# Reading a nanobody interface on a PepSY-like protein

The target is a putative beta-lactamase-inhibitor-like, PepSY-like domain-containing protein from Chitinophaga.

Target sequence: MKKLILIICVALVSSGTTFAQKKSAKKTKKVVAKTEVVAPVVVKDAFQQNFSGSDAKWSKNYSGHWVANFTKEEVKTTAEYDESGKWVATRSAYAGDKLPETVATTVKAKYPAATIKDGWRIERSDVAAYYKVNIQDNGTEKAVLINEAGTITE

Starting nanobody, numbered sequentially along the chain: QVQLVESGGGLVQAGGSLKVSCAASGRTLSRYAIAWFRQAPGKEREFVSGINRRGKTLYADSVKGRFTISRDNTKNTVSLQMDSLKPEDTAVYYCAADHGEGSWFSSLQDLLYWGQGTQVTVSS

Modelled complex:
């Protein structure tokens, strides 16, 4: 004759339990605003397959793709995957004085007065890898494209 | 080097239509994937639409069914027809070039050349 069915009044117990949990959760509750920073397992597995041992901060871009932000050999790097874990791109950011020597030399040979601002090595599933080097030449900003053979292509 | 120039921006009432165009000097656009991005004051630049060398198109969800991207290699242009315009479409519209396959237009860092932009203002 007892109120085992009053387990259904769990709204009150949930409220009380929730308050107790919230006190404990307040101690441990982090101010993480973005739950979408947790990438799917299939994407994390694809990342570890390519960059084993690397820790990444994950984000989601406007295309709905997952982006791993990490450092590879002291170079700030991103790796982009679609929702199924298919690799889309890897991008490495270089300060102007940290570009590979052959790349920097090639740019300076063609644009001897230019300042090299920065550059990226861009690997994509749809094009051969290349470097994009941003320069300022006589007050004009330009991008110089260099293939992996070290030849200016654009 | 390639320079991209946008044209066709202006003021239009909500519900109206406008066509913006992207042209290149020095080289044909036919070898590039072309994308339109837009930037409203105080906001980050966002993808609007893109078209690759083969004519495959991509649209942001916010413009699907209202905007149509097309390329005309004989006129060396890529155009964005914007119909059913809303005040939230108000922005500077930029065209940008990527390598020819341009599958996703997923990162601003990939883009090779940018235009200076054309203002589109949609009044209520």

All structures and effects described here are computed, and none has been confirmed by experiment.

## CDR1 and the two ends of CDR3

What happens when the nanobody takes Arg31Ser in CDR1 and Tyr113Asp in CDR3? The calculation strongly disfavors this mutant, and the starting design remains the reference. Arg31 has no stable contact to lose, but Tyr113 hydrogen-bonds to the target's Glu154. An aspartate there would face a like charge, a plausible problem, though the mutant has no reliable pose to inspect.

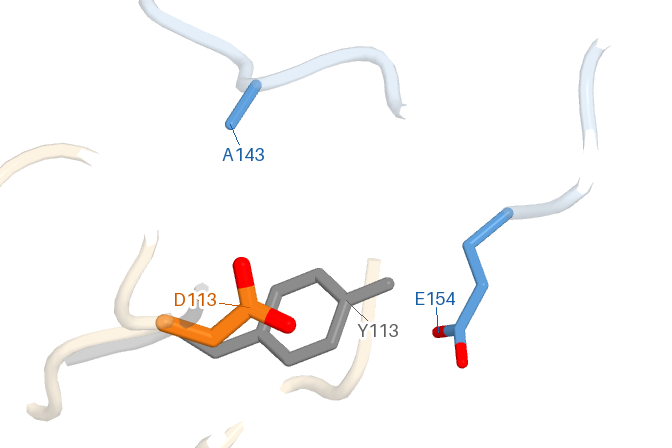
Tyr113Asp, overlaid on the earlier pose near target Ala143 and Glu154, with the old side chain gray, the new one orange and target residues blue. Only one of the repeated predictions is pictured each time, with dashes for its possible hydrogen bonds; the description keeps to bonds found in a majority of the models.

How do His99Tyr and Leu111Arg fare in CDR3? Together they are predicted to bind much worse. His99 normally rests against the target's Val127 and Tyr130, while the backbone of Leu111 hydrogen-bonds to its Lys132. A larger ring or a positive charge near that lysine could be at fault, but the mutant's placement is too uncertain to tell.

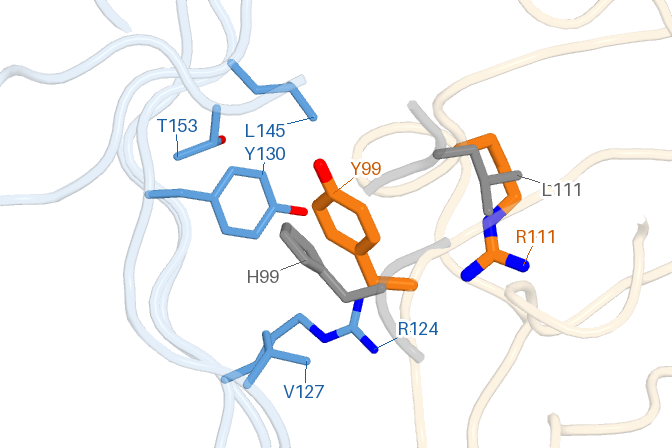
His99Tyr and Leu111Arg, with target Arg124, Val127, Tyr130, Leu145 and Thr153.

What about Leu111Val alone? It is predicted to improve binding and becomes the reference. The backbone bond to the target's Lys132 persists, the pose shifts, and the nanobody's Asp110 now packs against target Arg124. Valine is shorter and suits an extended backbone, so it may help indirectly by settling the loop.

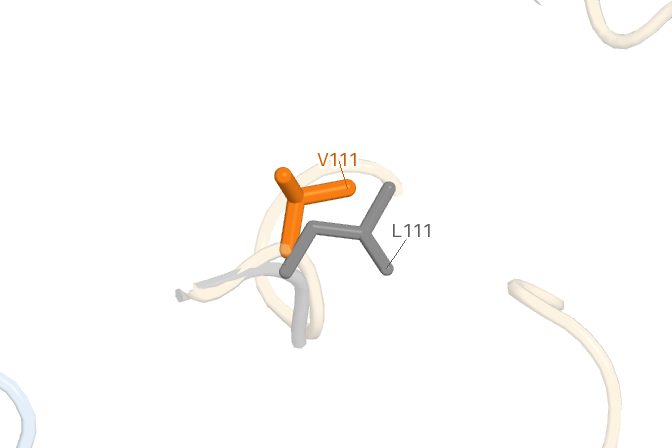
Leu111Val, with no target residue close enough to be drawn.

## CDR3 around the target's arginines

What is the effect of Glu101Gln with Asp110Leu? The pair is computed to be highly unfavorable. Glu101 only grazes the target's Asp126, whereas Asp110 forms salt bridges with its Arg91 and Arg124. No dependable pose emerges, but replacing a carboxylate between two positive charges with a hydrocarbon seems the likelier cause.

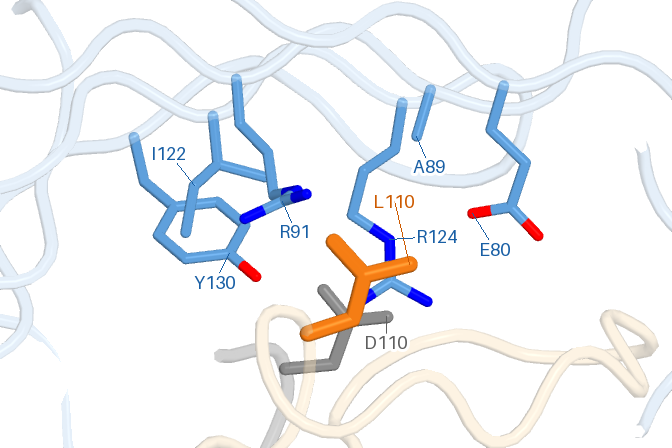
Asp110Leu, with target Glu80, Ala89, Arg91, Ile122, Arg124 and Tyr130.

Where do Phe105Tyr and Leu108Glu lead? This mutant is predicted to bind worse. Phe105 offers a backbone hydrogen bond to the target's Tyr62; in the shifted pose, Tyr105 instead hydrogen-bonds to target Arg124 and Asp126. Residue 108 stays marginal to the interface. Meanwhile, the nanobody's Ser106 loses its hydrogen bonds to target Glu80 and Arg91, and its Gln109 loses one to Trp120, so the new bonds seem to come at the expense of established ones.

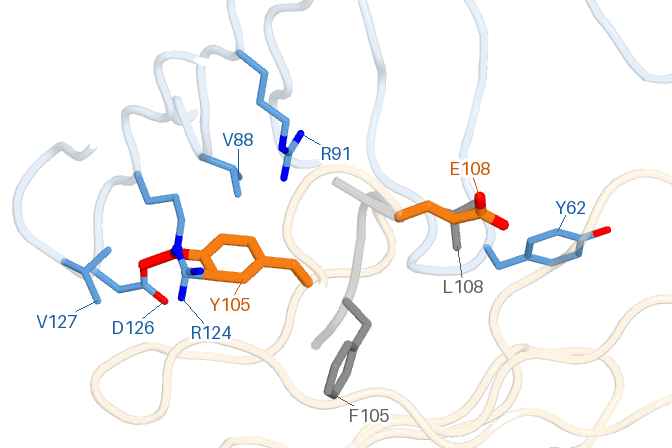
Phe105Tyr and Leu108Glu, with target Tyr62, Val88, Arg91, Arg124, Asp126 and Val127.

What do Asp98Glu and Asp110Asn do together? They are predicted to impair binding severely. Glu98 keeps the salt bridge to the target's Arg124, but neutral Asn110 trades its bridges to Arg91 and Arg124 for a hydrogen bond to Arg91. The pose moves, and the nanobody's Phe105 loses its backbone bond to target Tyr62. Both the missing charge and glutamate's extra length may contribute.

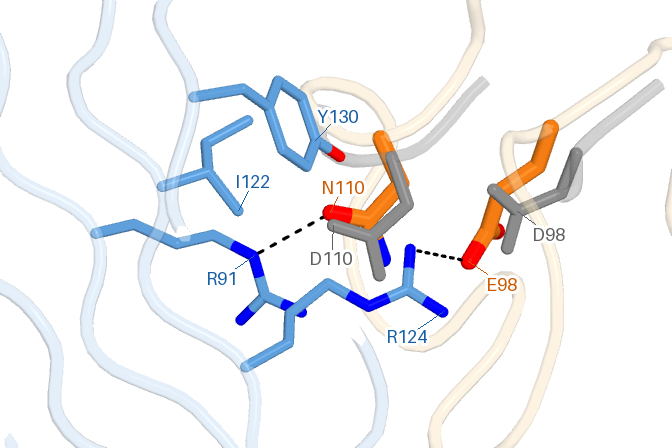
Asp98Glu and Asp110Asn, with target Arg91, Ile122, Arg124 and Tyr130.

And Gly100Ala with Leu112Ile? The calculation favors this mutant, which becomes the reference and retains Val111. Ala100, like the glycine, makes no lasting contact, and Ile112 packs against the target's Leu145 as the leucine does. The differences appear elsewhere as the pose shifts. The nanobody's Leu58 meets target Tyr62, and its Trp104 hydrogen-bonds to Ser63 and, through the backbone, to Arg124, although Asp110 gives up its salt bridge to that arginine. Both new residues restrict backbone freedom and may help shape the loop, but neither can be credited separately.

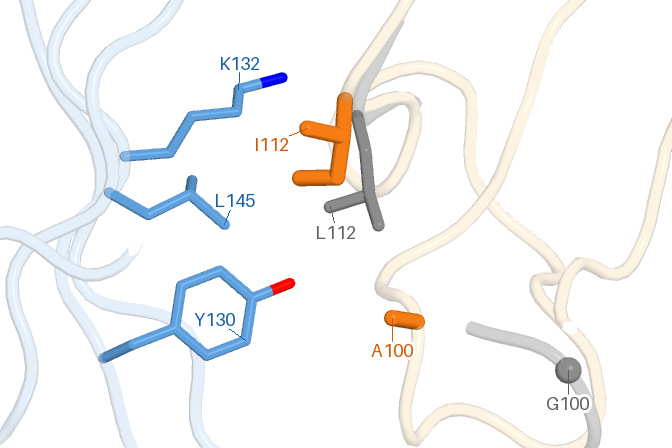
Gly100Ala and Leu112Ile, with the old binder overlaid on the new pose beside target Tyr130, Lys132 and Leu145.

## Along CDR3 and back to CDR1

How does the interface respond to Ser103Arg and Ser106Arg? The pair is computed to be unfavorable. Arg103 keeps a backbone bond to the target's Asp126 but replaces serine's side-chain hydrogen bond with packing. Arg106 forms a salt bridge with target Glu80, where serine hydrogen-bonds, and drops the backbone bond to Asn61. The nanobody's Phe37 and Phe105 also lose contacts with target Tyr62, and Trp104 with Ser63. The charges are complementary, but the bulk may disturb the fit.

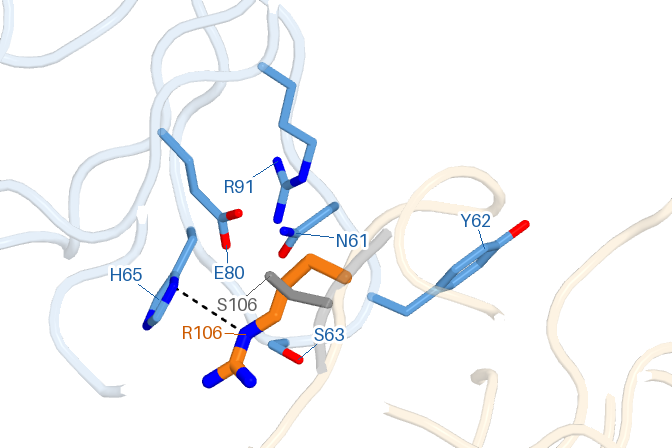
Ser106Arg, with target Asn61, Tyr62, Ser63, His65, Glu80 and Arg91.

What comes of pairing His99Tyr with Asp110Pro? Predicted binding is far worse, and no trustworthy pose is found. Proline removes the charge that pairs with the target's Arg91 and constrains the backbone. Tyrosine again enlarges the ring next to target Val127 and Tyr130. Both mutants containing Tyr99 fare badly, but each carries another mutation that could be responsible.

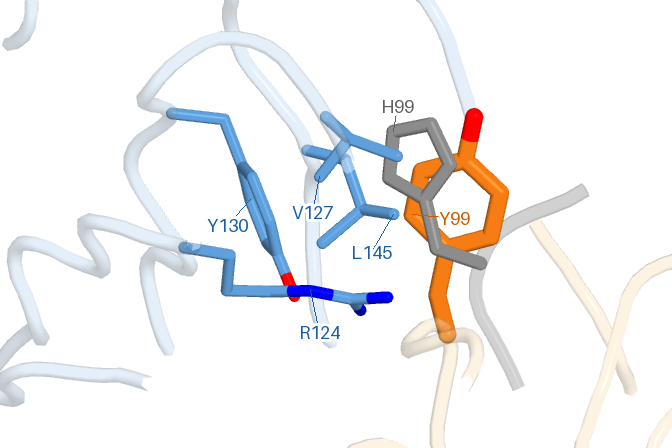
His99Tyr, with target Arg124, Val127, Tyr130 and Leu145.

Do Arg27Gln in CDR1 and Leu108Phe in CDR3 make a difference? The calculation is essentially indifferent, so the reference stands. Arg27 forms a salt bridge with the target's Glu154 in the starting design but only brushes it in the reference, so glutamine probably sacrifices little. Phe108 merely skims target Tyr62 and Lys132, and new packing between the nanobody's Ile112 and that lysine brings no evident benefit.

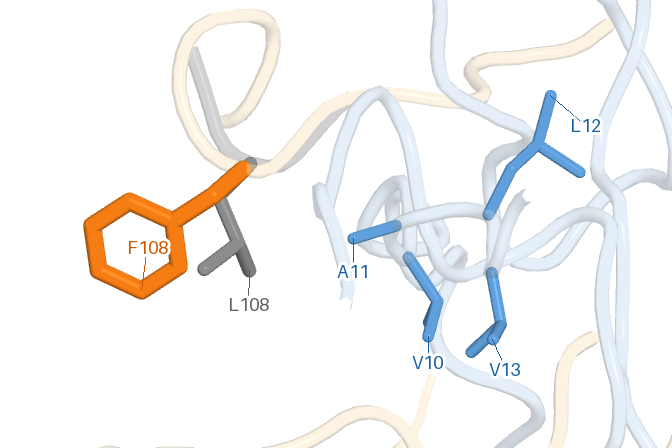
Leu108Phe, with target Val10, Ala11, Leu12 and Val13.

## The aspartates of CDR3

What does Asp98Asn do by itself? It is strongly disfavored by the calculation. The salt bridge to the target's Arg124 becomes a hydrogen bond, the pose shifts, and the nanobody's Phe105 loses its backbone bond to target Tyr62. Asparagine is nearly the same shape as aspartate, so the charge appears to matter, even with the target's like-charged Asp126 nearby.

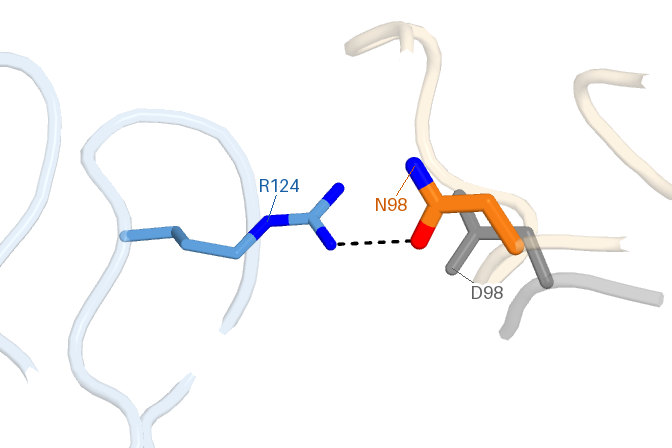
Asp98Asn, with target Arg124.

And Asp110Asn by itself? This mutation is predicted to impair binding, though less dramatically. Asn110 still packs against the target's Arg124, but its link to Arg91 is a hydrogen bond instead of a salt bridge. The nanobody's Leu58 and Trp104 lose their recently gained contacts, while its Tyr32 and Ile112 reach target Glu154. Those additions apparently cannot make up for the loss of a charge pair and the contacts that go with it.

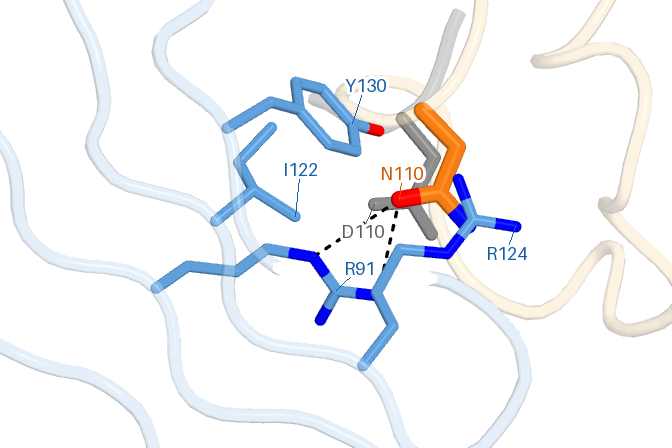
Asp110Asn, with target Arg91, Ile122, Arg124 and Tyr130.

## The surface facing the target's Tyr62

How do Ser106Thr and Ser107Gly compare with the reference? They are predicted to bind worse. Thr106 exchanges serine's bonds to the target's Asn61 and Glu80 for a backbone bond to Tyr62. Gly107 keeps its own backbone bond to that tyrosine but no longer packs against target Arg91. The nanobody's Trp104 also loses its hydrogen bonds to Ser63 and Arg124, suggesting that this stretch is sensitive to small changes in shape.

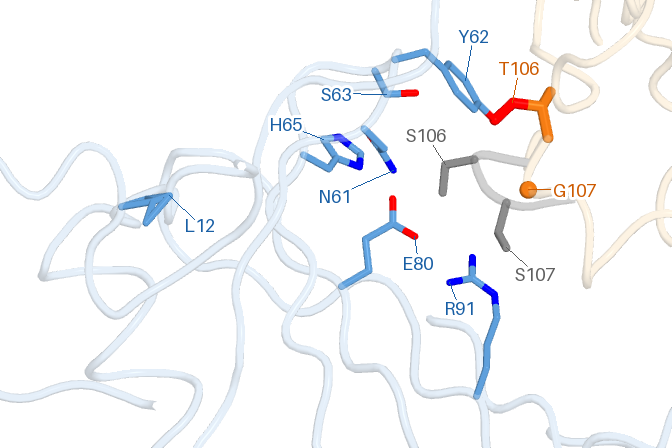
Ser106Thr and Ser107Gly, with target Leu12, Asn61, Tyr62, Ser63, His65, Glu80 and Arg91.

What about Leu58Ser in CDR2 together with Ser106Gly? The calculation disfavors the combination. Ser58 lacks leucine's packing against the target's Tyr62 and Ser63, and Gly106 loses the bonds to its Asn61 and Glu80. As the pose shifts, the nanobody's Trp104 and Ser107 shed hydrogen bonds to the same patch. Either trimmed side chain could account for the decline.

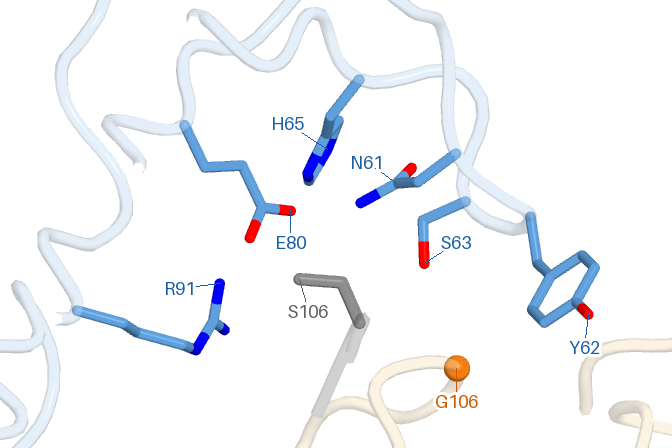
Ser106Gly, with target Asn61, Tyr62, Ser63, His65, Glu80 and Arg91.

## The base and middle of CDR3

What follows from Asp98Leu with Leu108Phe? This mutant is computed to be very unfavorable. Leu98 makes no persistent contact in place of the salt bridge to the target's Arg124, and Phe108 only grazes its Lys132. The nanobody's Phe37 and Leu58 also come away from target Tyr62. As with Asp98Asn, the lost charge is the leading suspect.

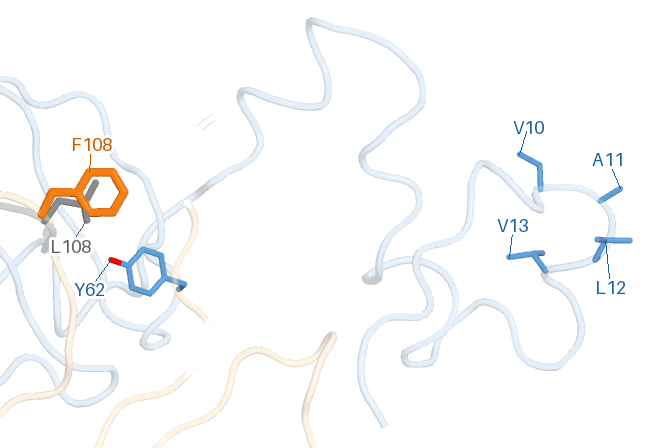
Leu108Phe, with target Val10, Ala11, Leu12, Val13 and Tyr62.

What does Leu108Phe contribute alone? Predicted binding is about unchanged, and the mutation is not kept. The ring packs against Lys2 near the target's N-terminus, a contact absent from the other Phe108 mutants, while the nanobody's Phe105 loses its backbone bond to target Tyr62. This neutral result points to Asp98Leu as the main cost in the previous pair.

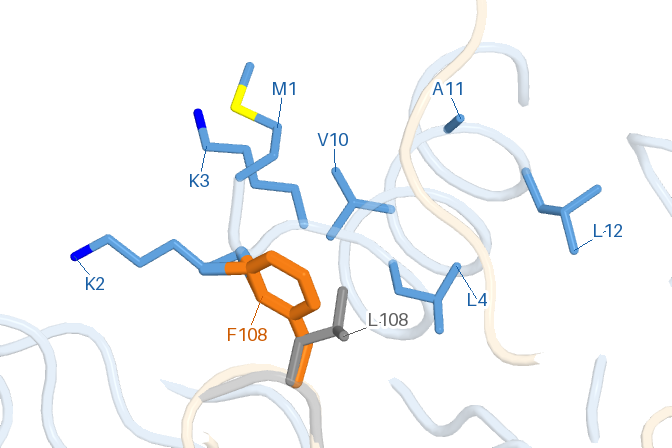
Leu108Phe, with target Met1, Lys2, Lys3, Leu4, Val10, Ala11 and Leu12.

How do Gly102Lys and Ser103Arg fare? They are predicted to impair binding greatly. Gly102 lies loosely beside the target's Arg124, Asp126 and Val127, while Lys102 skims only Asp126. Arg103 gains a salt bridge to that aspartate and packs against target Val88, but serine's hydrogen bonds disappear. The pose shifts, and the nanobody's Trp104 loses its bonds to Ser63 and Arg124. Long, positive side chains may be hard to accommodate so near the target's arginines.

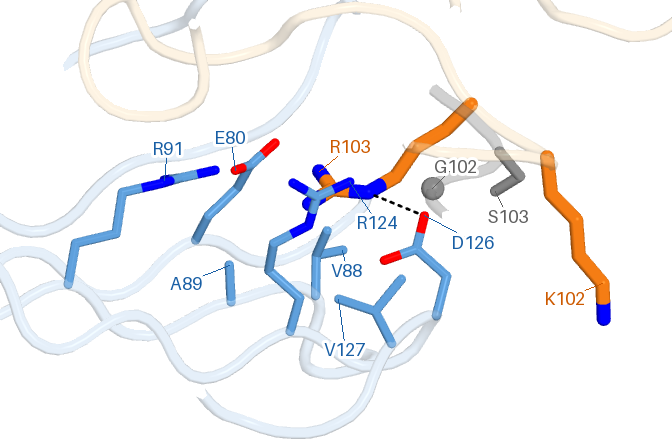
Gly102Lys and Ser103Arg, with target Glu80, Val88, Ala89, Arg91, Arg124, Asp126 and Val127.

## The whole interface

The best design carries Gly100Ala, Leu111Val and Leu112Ile. It is predicted to bind far better than the starting nanobody, and its interface is modelled with confidence.

Final sequence: QVQLVESGGGLVQAGGSLKVSCAASGRTLSRYAIAWFRQAPGKEREFVSGINRRGKTLYADSVKGRFTISRDNTKNTVSLQMDSLKPEDTAVYYCAADHAEGSWFSSLQDVIYWGQGTQVTVSS

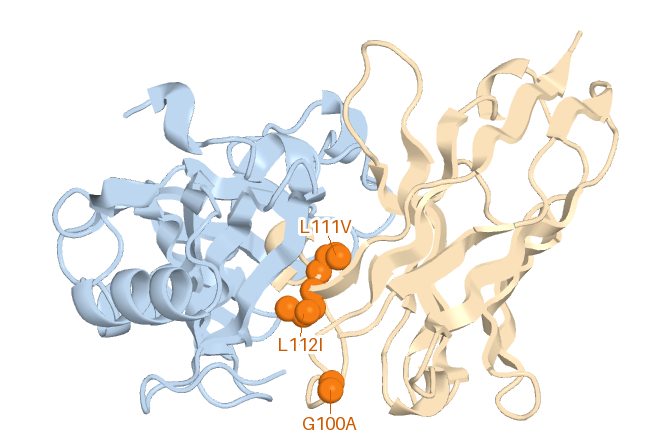
The final complex, with the target pale blue, the nanobody pale orange and the side chains that differ from the start as orange spheres.

The predictions favor a binder with aspartates at 98 and 110, paired with the target's Arg124 and Arg91 respectively. Even the similarly shaped asparagine is disfavored at each, especially at 98.

They also favor keeping the small, polar serines at 103, 106 and 107, which meet the target's Asp126, its Asn61 and Glu80, and its Tyr62 and Arg91, respectively. That evidence comes from paired mutations. The binder's Phe37, Phe47 and Leu58 supply hydrophobic packing around target Tyr62, and its Trp104 hydrogen-bonds to Ser63, a bond missing from many disfavored mutants. The binder's His99 rests on target Val127 and Tyr130, and its Gln109 engages Trp120 and Lys132.

Conservative changes fare best in the calculation: valine at 111, whose backbone bonds to target Lys132, and alanine at 100 together with isoleucine at 112, against target Leu145. Position 108 accepts either leucine or phenylalanine. The predictions argue against neutralizing either aspartate, and against crowding the middle of CDR3 with long, positive side chains, even when they gain a salt bridge.